Client: Which surface does my nanobody cover on this TPM domain-containing protein from Pseudomonadota?
Target: MNKFSRALRHAGTTKSHGKKAFPSATLSAIQTIIAAGETQHRAEIRLIVEPSLDLTEVLSGMTSRERARELFTHYHIWDTEENCGILIYINLADHQVEIIADRGIARLVPPADWHAVCKTMTDGFAQKNYHDSVLNGLQQLNTLLQKYFPEGESPQGPQPNQLSNQPILL
Starting nanobody: QVQLVEYGGGSVQAGGYLRLSCVASGSTFRIEAMGWYRQAPGKERELVASISSDGLTIYADSVKGRFTISRDNAKNTVYLQMNSLKPEDTAVYYCAADLSLDDDDIYWGQGTQVTVSS

Computed backbone of the complex, before any changes:
Amino acid sequence: MNKFSRALRHAGTTKSHGKKAFPSATLSAIQTIIAAGETQHRAEIRLIVEPSLDLTEVLSGMTSRERARELFTHYHIWDTEENCGILIYINLADHQVEIIADRGIARLVPPADWHAVCKTMTDGFAQKNYHDSVLNGLQQLNTLLQKYFPEGESPQGPQPNQLSNQPILL
Amino acid sequence: QVQLVEYGGGSVQAGGYLRLSCVASGSTFRIEAMGWYRQAPGKERELVASISSDGLTIYADSVKGRFTISRDNAKNTVYLQMNSLKPEDTAVYYCAADLSLDDDDIYWGQGTQVTVSS
Repeated sequence: MNKFSRALRHAGTTKSHGKKAFPSATLSAIQTIIAAGETQHRAEIRLIVEPSLDLTEVLSGMTSRERARELFTHYHIWDTEENCGILIYINLADHQVEIIADRGIARLVPPADWHAVCKTMTDGFAQKNYHDSVLNGLQQLNTLLQKYFPEGESPQGPQPNQLSNQPILL
Repeated sequence: QVQLVEYGGGSVQAGGYLRLSCVASGSTFRIEAMGWYRQAPGKERELVASISSDGLTIYADSVKGRFTISRDNAKNTVYLQMNSLKPEDTAVYYCAADLSLDDDDIYWGQGTQVTVSS
């Protein structure tokens, strides 16, 4: 999509469109799946949905990955004991999903597996199946993390939650 | 197939006004976003104004306060009221529409000339 078409797309993708794609029931289901996964793996997952970028950001050529890195920093997703924070960033206007994983876990999961999770979500979003697709992608991610970054054998149980499980709709 | 046709272009003296309209025709349901672009000879096309299906508007800084975009969903029509026109507003004005927020649904009109003389 050229920058002029992209500008119209982002201008047309409003906060109201974000709320329709990710209503409170979907956000609650996301929170539940994230919480359930964190009892089985040591990663700390945050999910952020952004309907669109500002026009200035679009015209400057900001990518969804660059935006995801900004948000990772802004929301302090680096703030975990094992450097195990993971951001799932969804940009509705660009139809893109980015996963930013901190250094404690990024190399443990093959790049193709990160991409497969993103593809599960983006394929479903293209069909406007936001609820099922995001939950399927999160379940897939939980399965990967359970394999590569499983919860320890400590009798103390799962680690205390270090990042909020509540998804953010910007 | 959707077709966009611009109306209301023409010549006007500086300080004058024009109202552009763009009619979307064809078997269409609601259009999610509509906008106006312009291109002067030898210059890059630029966004002038856009309006979402929710009524949210965005304007280029160069036209803010002088131009107003509006839409009539019943007629599948978008309007651009251009007040306090300046010679630098001279361009071909293009209508664009995003039928859904998916790829491949952005359509362009053929353009209408606006000429502002001093």

Consultant: Mainly the target's N-terminal helical stretch, including Phe4, Leu8, Arg9 and Ala11, and the loop at Thr13 and Thr14. Numbering runs sequentially along each chain, not by an antibody scheme. The structures are computed, and so is every binding outcome drawn from them; nothing is measured.

Client: The first round makes Arg30→Trp in CDR1 and Ile106→Tyr in CDR3. Arg30 sits near the target's like-charged Lys20, and Ile106 lies against its Met1 and Ser5. Where does the variant land relative to the start?

Consultant: Far below it in predicted binding, with no reliable pose. Removing a repulsion ought to help, so one or both aromatic rings may fit poorly.

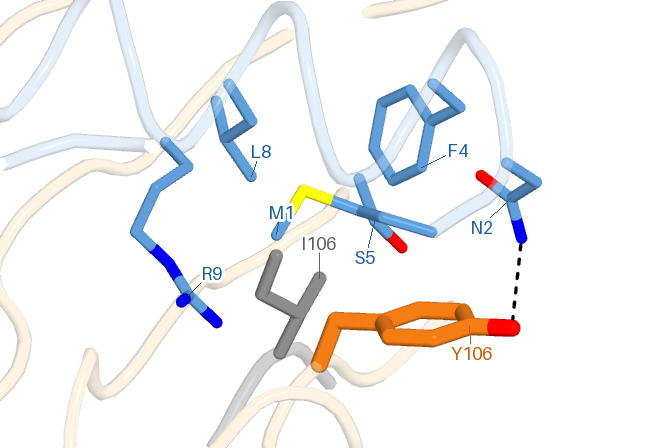
Ile106→Tyr near target Met1, Ser5 and Arg9, with the old side chain gray, the new one orange and target residues blue. Here and below, any dashes link polar atoms that lie close in one sampled model; a bond that most other predictions lack is treated as absent in the text.

Client: Do Ala33→Pro and Asp103→Ser weaken or strengthen binding? Ala33 in CDR1 touches target Leu8, and Asp103 in CDR3 forms a salt bridge with target Arg9.

Consultant: They weaken it sharply in the prediction, and the binder has no dependable placement. Proline may distort the backbone, and serine gives up the charge; either could be responsible.

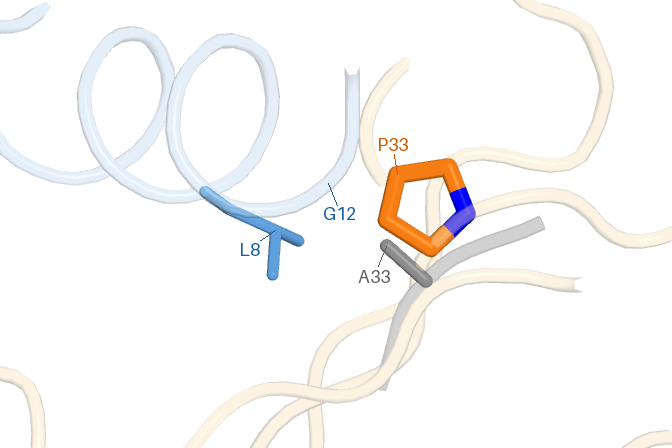
Ala33→Pro beside target Leu8 and Gly12.

Client: Asp54 in CDR2 hydrogen-bonds to target Thr14, while Asp98 in CDR3 contacts target Leu8 and Arg9, pairing with the latter's charge. Do Asp54→Ser and Asp98→His improve binding?

Consultant: No, predicted binding is far worse, and the pose is uncertain. Histidine is a poor replacement for a carboxylate facing arginine, though the shorter serine might also miss Thr14.

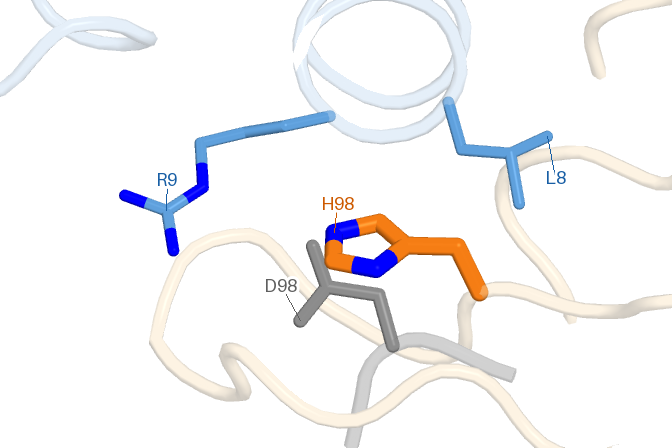
Asp98→His beside target Leu8 and Arg9.

Client: Do Ser52→Asn and Leu101→Val do anything to binding? Ser52 in CDR2 rests on target Gly12. Leu101 in CDR3 touches target Thr13, and its backbone hydrogen-bonds to target Arg9 and His95.

Consultant: Yes, they're predicted to weaken it greatly, leaving no convincing complex. Asparagine may crowd the close approach to Gly12, or valine may lack leucine's reach.

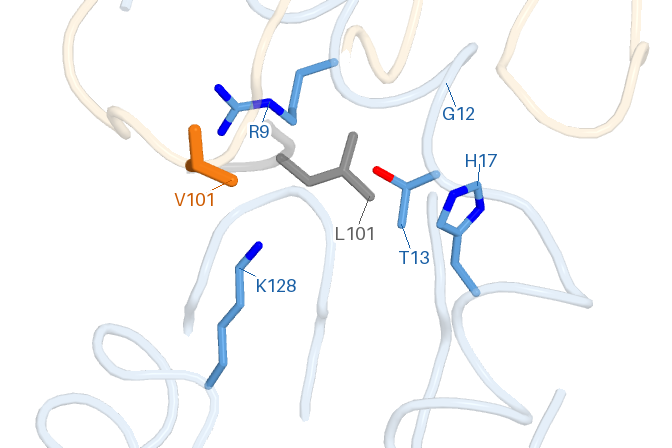
Leu101→Val near target Arg9, Thr13 and His17, with the variant laid onto the earlier pose.

Client: What is the expected effect of Ser50→Asn with Leu56→Ile, both in CDR2? Ser50 only grazes target Leu8 and Ala11, and Leu56 leans on target Thr14.

Consultant: Essentially none. Asn50 meets Ala11, and Ile56 keeps the Thr14 contact. Binder Leu101 gains contact with target Gly12 and Trp108 a hydrogen bond to target Ser5, but Ala33 loses Leu8. The gains and loss may cancel. The starting design remains the running best.

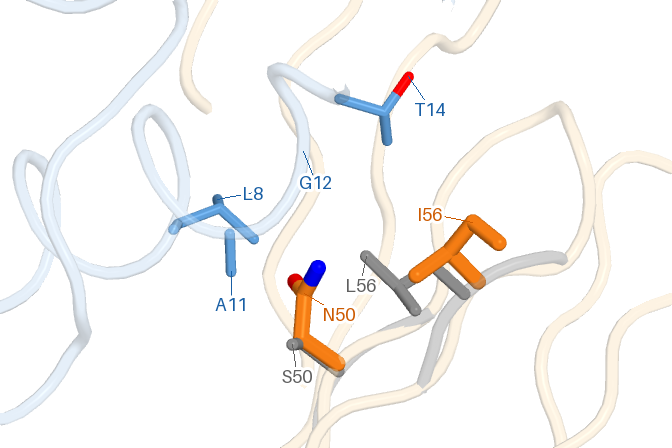
Ser50→Asn and Leu56→Ile near target Leu8, Ala11 and Thr14.

Client: Asp102 in CDR3 hydrogen-bonds to target Arg9 through its backbone. Where does Asp102→Phe land relative to the running best?

Consultant: On par, by prediction. The ring lies against target His95 and Ala126, and Leu101 reaches target Gly12, but the backbone bond goes. New packing seems to offset that loss, so the substitution isn't kept.

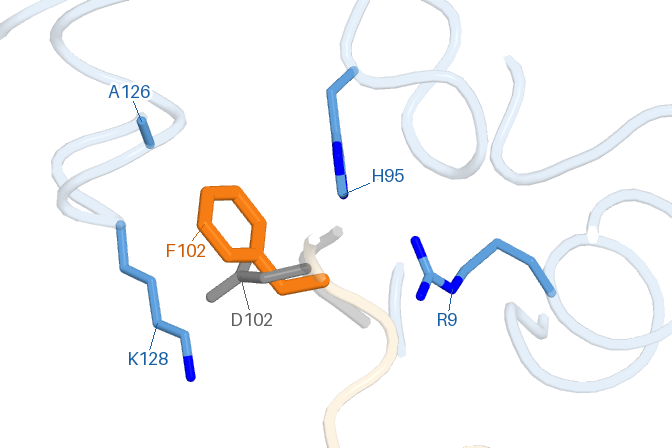
Asp102→Phe among target Arg9, His95, Ala126 and Lys128.

Client: Do Ser50→Val and Asp98→Trp weaken or strengthen binding? Ser50 skims target Leu8 and Ala11, and Asp98 holds its salt bridge to target Arg9.

Consultant: They weaken predicted binding severely, and no trustworthy pose emerges. I suspect the bulky, uncharged tryptophan, but valine's share can't be separated.

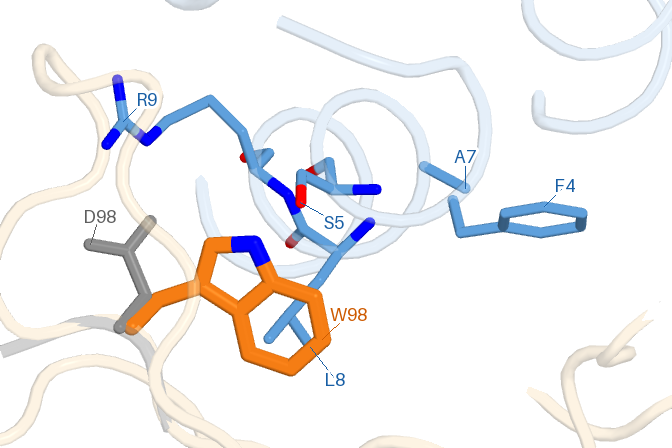
Asp98→Trp near target Leu8 and Arg9, with the variant laid onto the earlier pose.

Client: Back at Asp102, with its backbone bond to target Arg9: does Asp102→Gln make the nanobody bind better?

Consultant: Yes, predicted binding goes up, and this becomes the running best. Gln102 keeps that bond, lies against target His95 and Lys128, and hydrogen-bonds to the backbone of target Phe125. Binder Asp54, Leu101 and Trp108 also gain contacts. A longer, flexible polar side chain apparently reaches this second patch without the sacrifice phenylalanine makes.

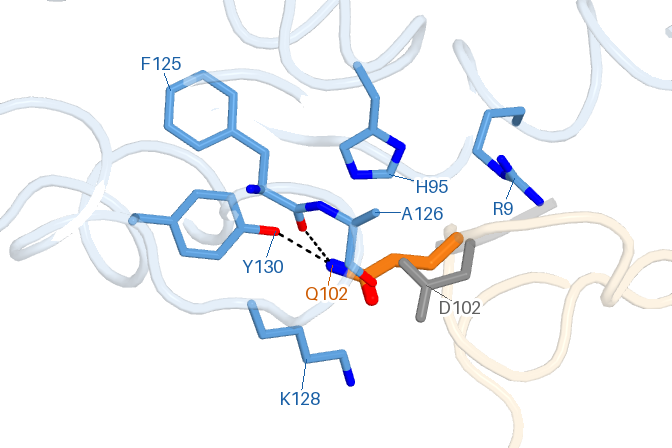
Asp102→Gln among target Arg9, His95, Phe125 and Lys128.

Client: Do Asp98→Asn and Ile106→Phe affect binding at all? Asp98 contacts target Leu8 and pairs with Arg9; Ile106 now touches target Met1, Ser5 and Arg9.

Consultant: Yes, they weaken it in the model. Asn98 keeps Leu8 but loses the salt bridge, and Phe106 lies on target Phe4, Ser5 and Leu8 instead. Despite some new packing elsewhere, Gln102's backbone bond to Arg9 is among the losses. Asparagine has nearly aspartate's shape, which points to charge, although the ring could contribute.

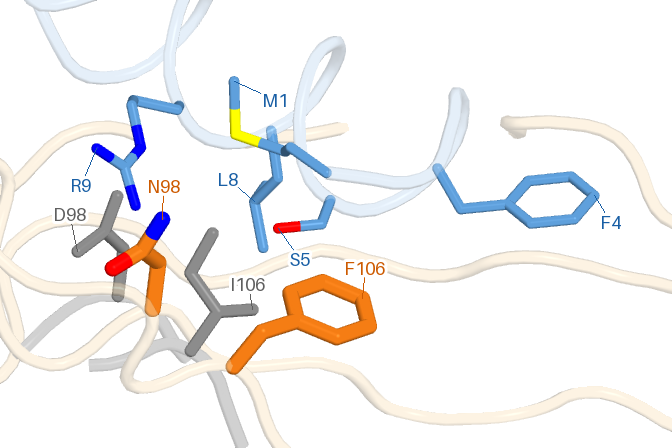
Ile106→Phe and Asp98→Asn near target Phe4, Ser5, Leu8 and Arg9.

Client: What should I expect from Ser100→Trp with Leu101→Tyr in CDR3? Ser100 brushes target Lys128. Leu101 nestles against target Arg9, Gly12 and His17, with a backbone bond to Arg9.

Consultant: Greatly diminished binding is expected, with no credible pose. Adjacent large rings may be more than this closely fitted loop can accommodate.

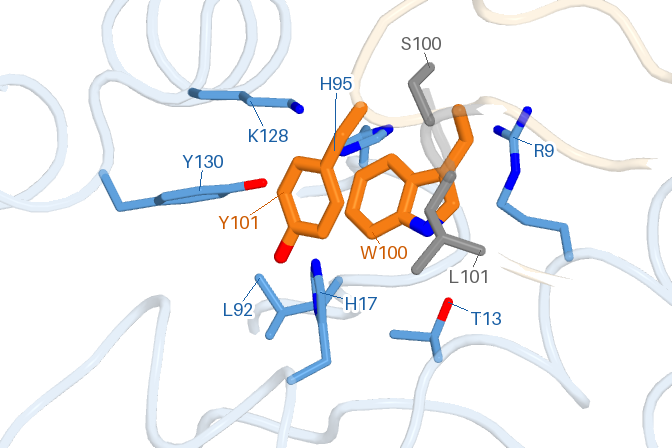
Leu101→Tyr and Ser100→Trp near target Arg9, His17 and Lys128, with the variant laid onto the earlier pose.

Client: Ser52 now makes only glancing contact with target Ala11, Gly12 and Thr14. Where does Ser52→Arg land?

Consultant: Far below the running best in the prediction, without a settled pose. This substitution comes alone, so the loss is its own. Probably there is little room here, and the basic target segment may also disfavor positive charge.

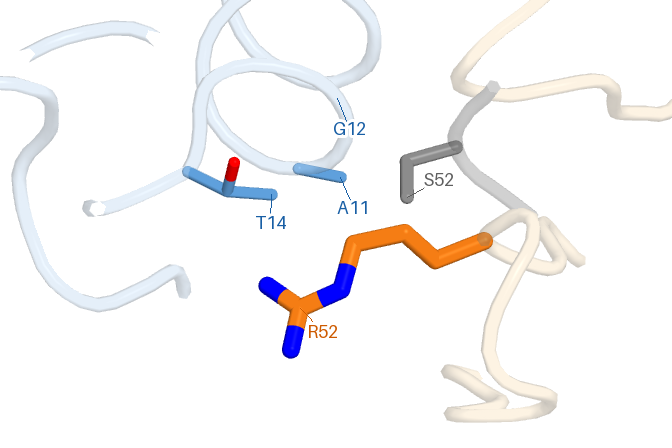
Ser52→Arg beside target Ala11, Gly12 and Thr14.

Client: Do Ser52→Thr and Asp98→Ala weaken or strengthen binding? They replace that same lightly touching serine and the salt-bridge partner of target Arg9.

Consultant: They weaken it greatly, as modelled. The binder adopts a different pose, with Thr52 on target Leu8 and Ala98 on target Phe4. Losing the charge pair may release the original arrangement, though threonine's extra methyl could also matter.

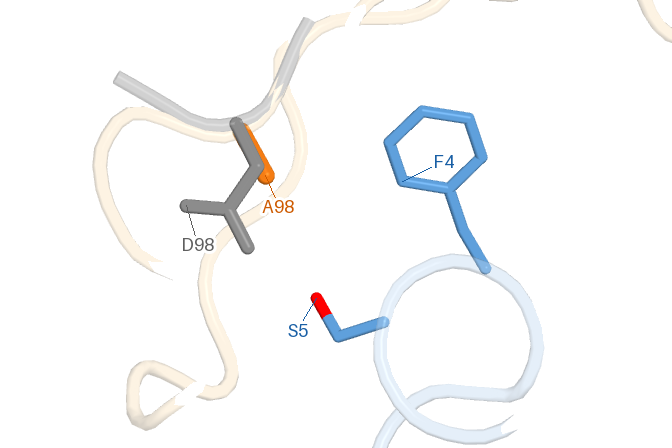
Asp98→Ala near target Phe4 and Ser5, with the old binder laid onto the new pose.

Client: Ser50 is just within reach of target Leu8 and Ala11, and Ala96, at the base of CDR3, hardly meets Leu8. Do Ser50→Thr and Ala96→Thr improve binding?

Consultant: Yes, predicted binding rises, and both join Gln102 in the running best. Both threonines pack against Leu8, and Thr50 against Ala11 too, although binder Tyr37 loses a hydrogen bond to Leu8's backbone. Slightly larger side chains plausibly fill gaps around this hydrophobic helix face. The credit belongs to the pair.

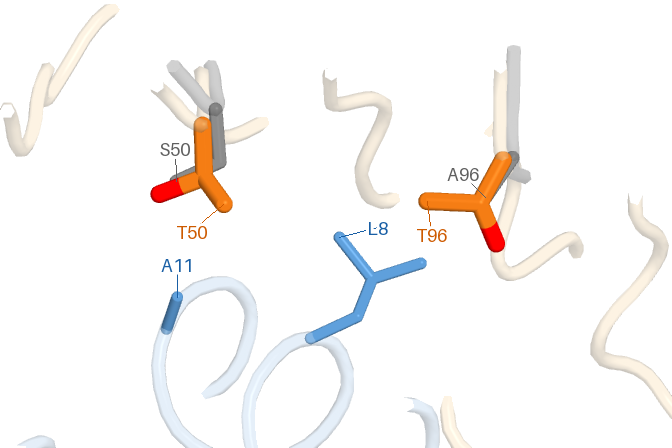
Ser50→Thr and Ala96→Thr beside target Leu8 and Ala11.

Client: Do Thr50→Arg and Asp54→Glu change anything? Thr50 sits on target Leu8 and Ala11, while Asp54 touches and hydrogen-bonds to target Thr14.

Consultant: Yes, predicted binding falls steeply, and the placement becomes unreliable. A long, charged arginine seems ill suited to that snug nonpolar spot, and glutamate may overshoot Thr14.

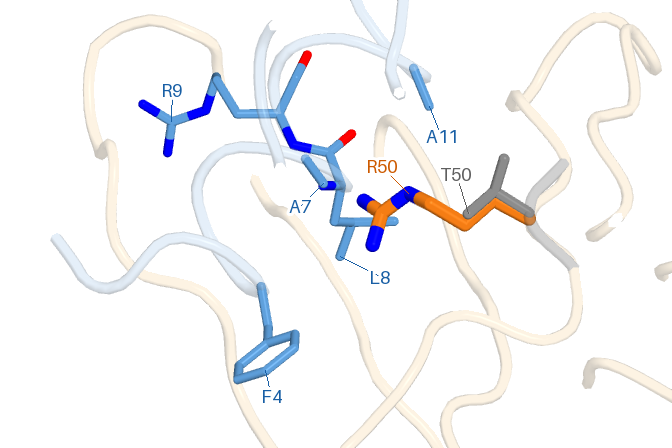
Thr50→Arg near target Leu8 and Ala11, with the variant laid onto the earlier pose.

Client: What is the expected effect of Asp54→Arg with Leu56→Arg? Both old residues contact target Thr14, Asp54 with a hydrogen bond.

Consultant: Much weaker binding is expected, with no well-defined complex. The pair removes a hydrogen-bond acceptor and brings positive charge near target Lys15 and Lys20, so repulsion is a plausible cause.

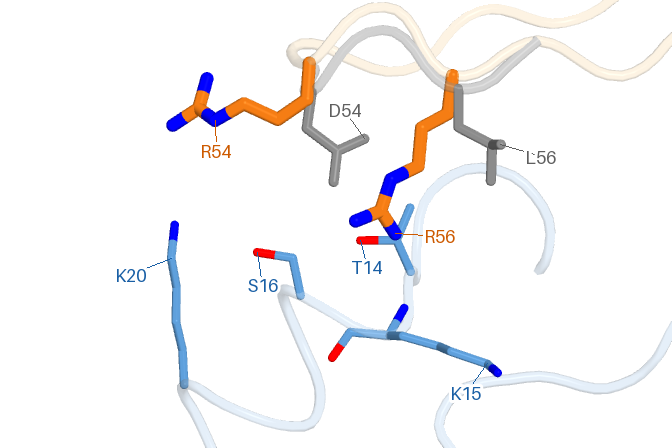
Asp54→Arg and Leu56→Arg near target Thr14, Lys15 and Lys20, with the variant laid onto the earlier pose.

Client: Gly35, at the end of CDR1, has only faint contact with target Leu8. Where does Gly35→Trp land?

Consultant: Far below the running best, by computation, and no pose is convincing. Tryptophan probably takes space the target helix needs. A faint contact need not mean room for a large side chain.

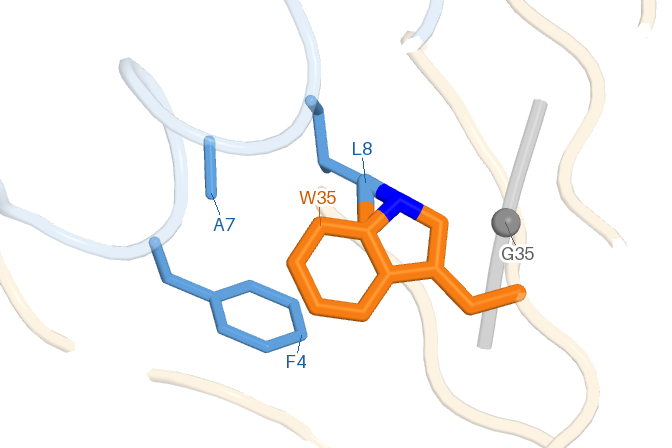
Gly35→Trp beside target Phe4, Ala7 and Leu8.

Client: Do Met34→Ile and Asp103→Lys weaken or strengthen binding? Met34 in CDR1 grazes target Leu8, and Asp103 by now only skims target Met1 and Arg9.

Consultant: Neither; predicted binding holds steady, and they aren't kept. Ile34 stays marginal, and Lys103 hydrogen-bonds to Arg9 through its backbone. Tolerating a charge reversal suggests that this side chain matters little in the running best.

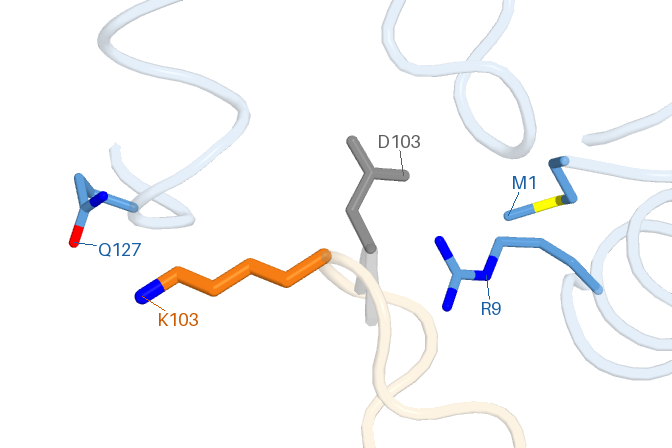
Asp103→Lys near target Met1, Arg9 and Gln127.

Client: Which design is best overall?

Consultant: The one carrying Ser50→Thr, Ala96→Thr and Asp102→Gln. Its predicted binding is far better than the start's, and its modelled interface is confident.
Final nanobody: QVQLVEYGGGSVQAGGYLRLSCVASGSTFRIEAMGWYRQAPGKERELVATISSDGLTIYADSVKGRFTISRDNAKNTVYLQMNSLKPEDTAVYYCTADLSLQDDDIYWGQGTQVTVSS

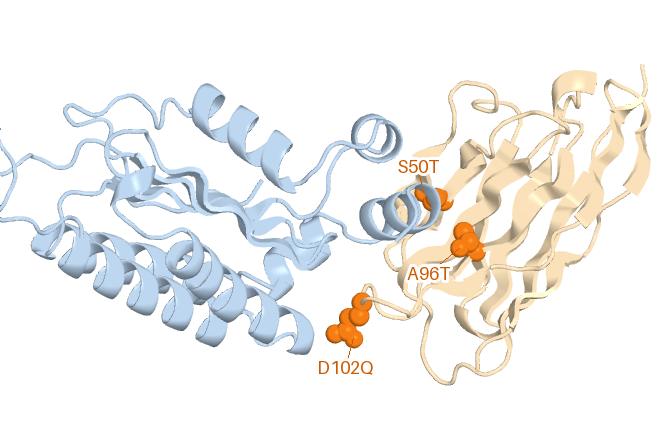
The final complex, with the target pale blue, the binder pale orange and side chains that differ from the start as orange spheres.

Client: So what does this target want from a binder?

Consultant: The predictions favor a close fit along its N-terminal helix. Binder framework residues Tyr37, Glu44, Arg45 and Trp108 surround target Phe4, with Glu44 pairing with target Lys3, though no round varies them. Target Leu8 and Ala11 suit compact partners: Ala33, Thr50 and Thr96.

For target Arg9, they favor aspartate at binder position 98; every replacement fares worse, though always alongside another substitution. Leu101 and Gln102 add backbone bonds to Arg9, with the long, polar glutamine reaching target His95 and Lys128. Aliphatic Ile106 covers target Met1 and Ser5. At target Thr14, keep the short acceptor Asp54 and leucine or isoleucine at 56.

They argue most directly against arginine at binder position 52 and tryptophan at 35. On the weaker evidence of paired substitutions, avoid aromatic rings at 100, 101 and 106, and arginines in CDR2 at 50, 54 and 56.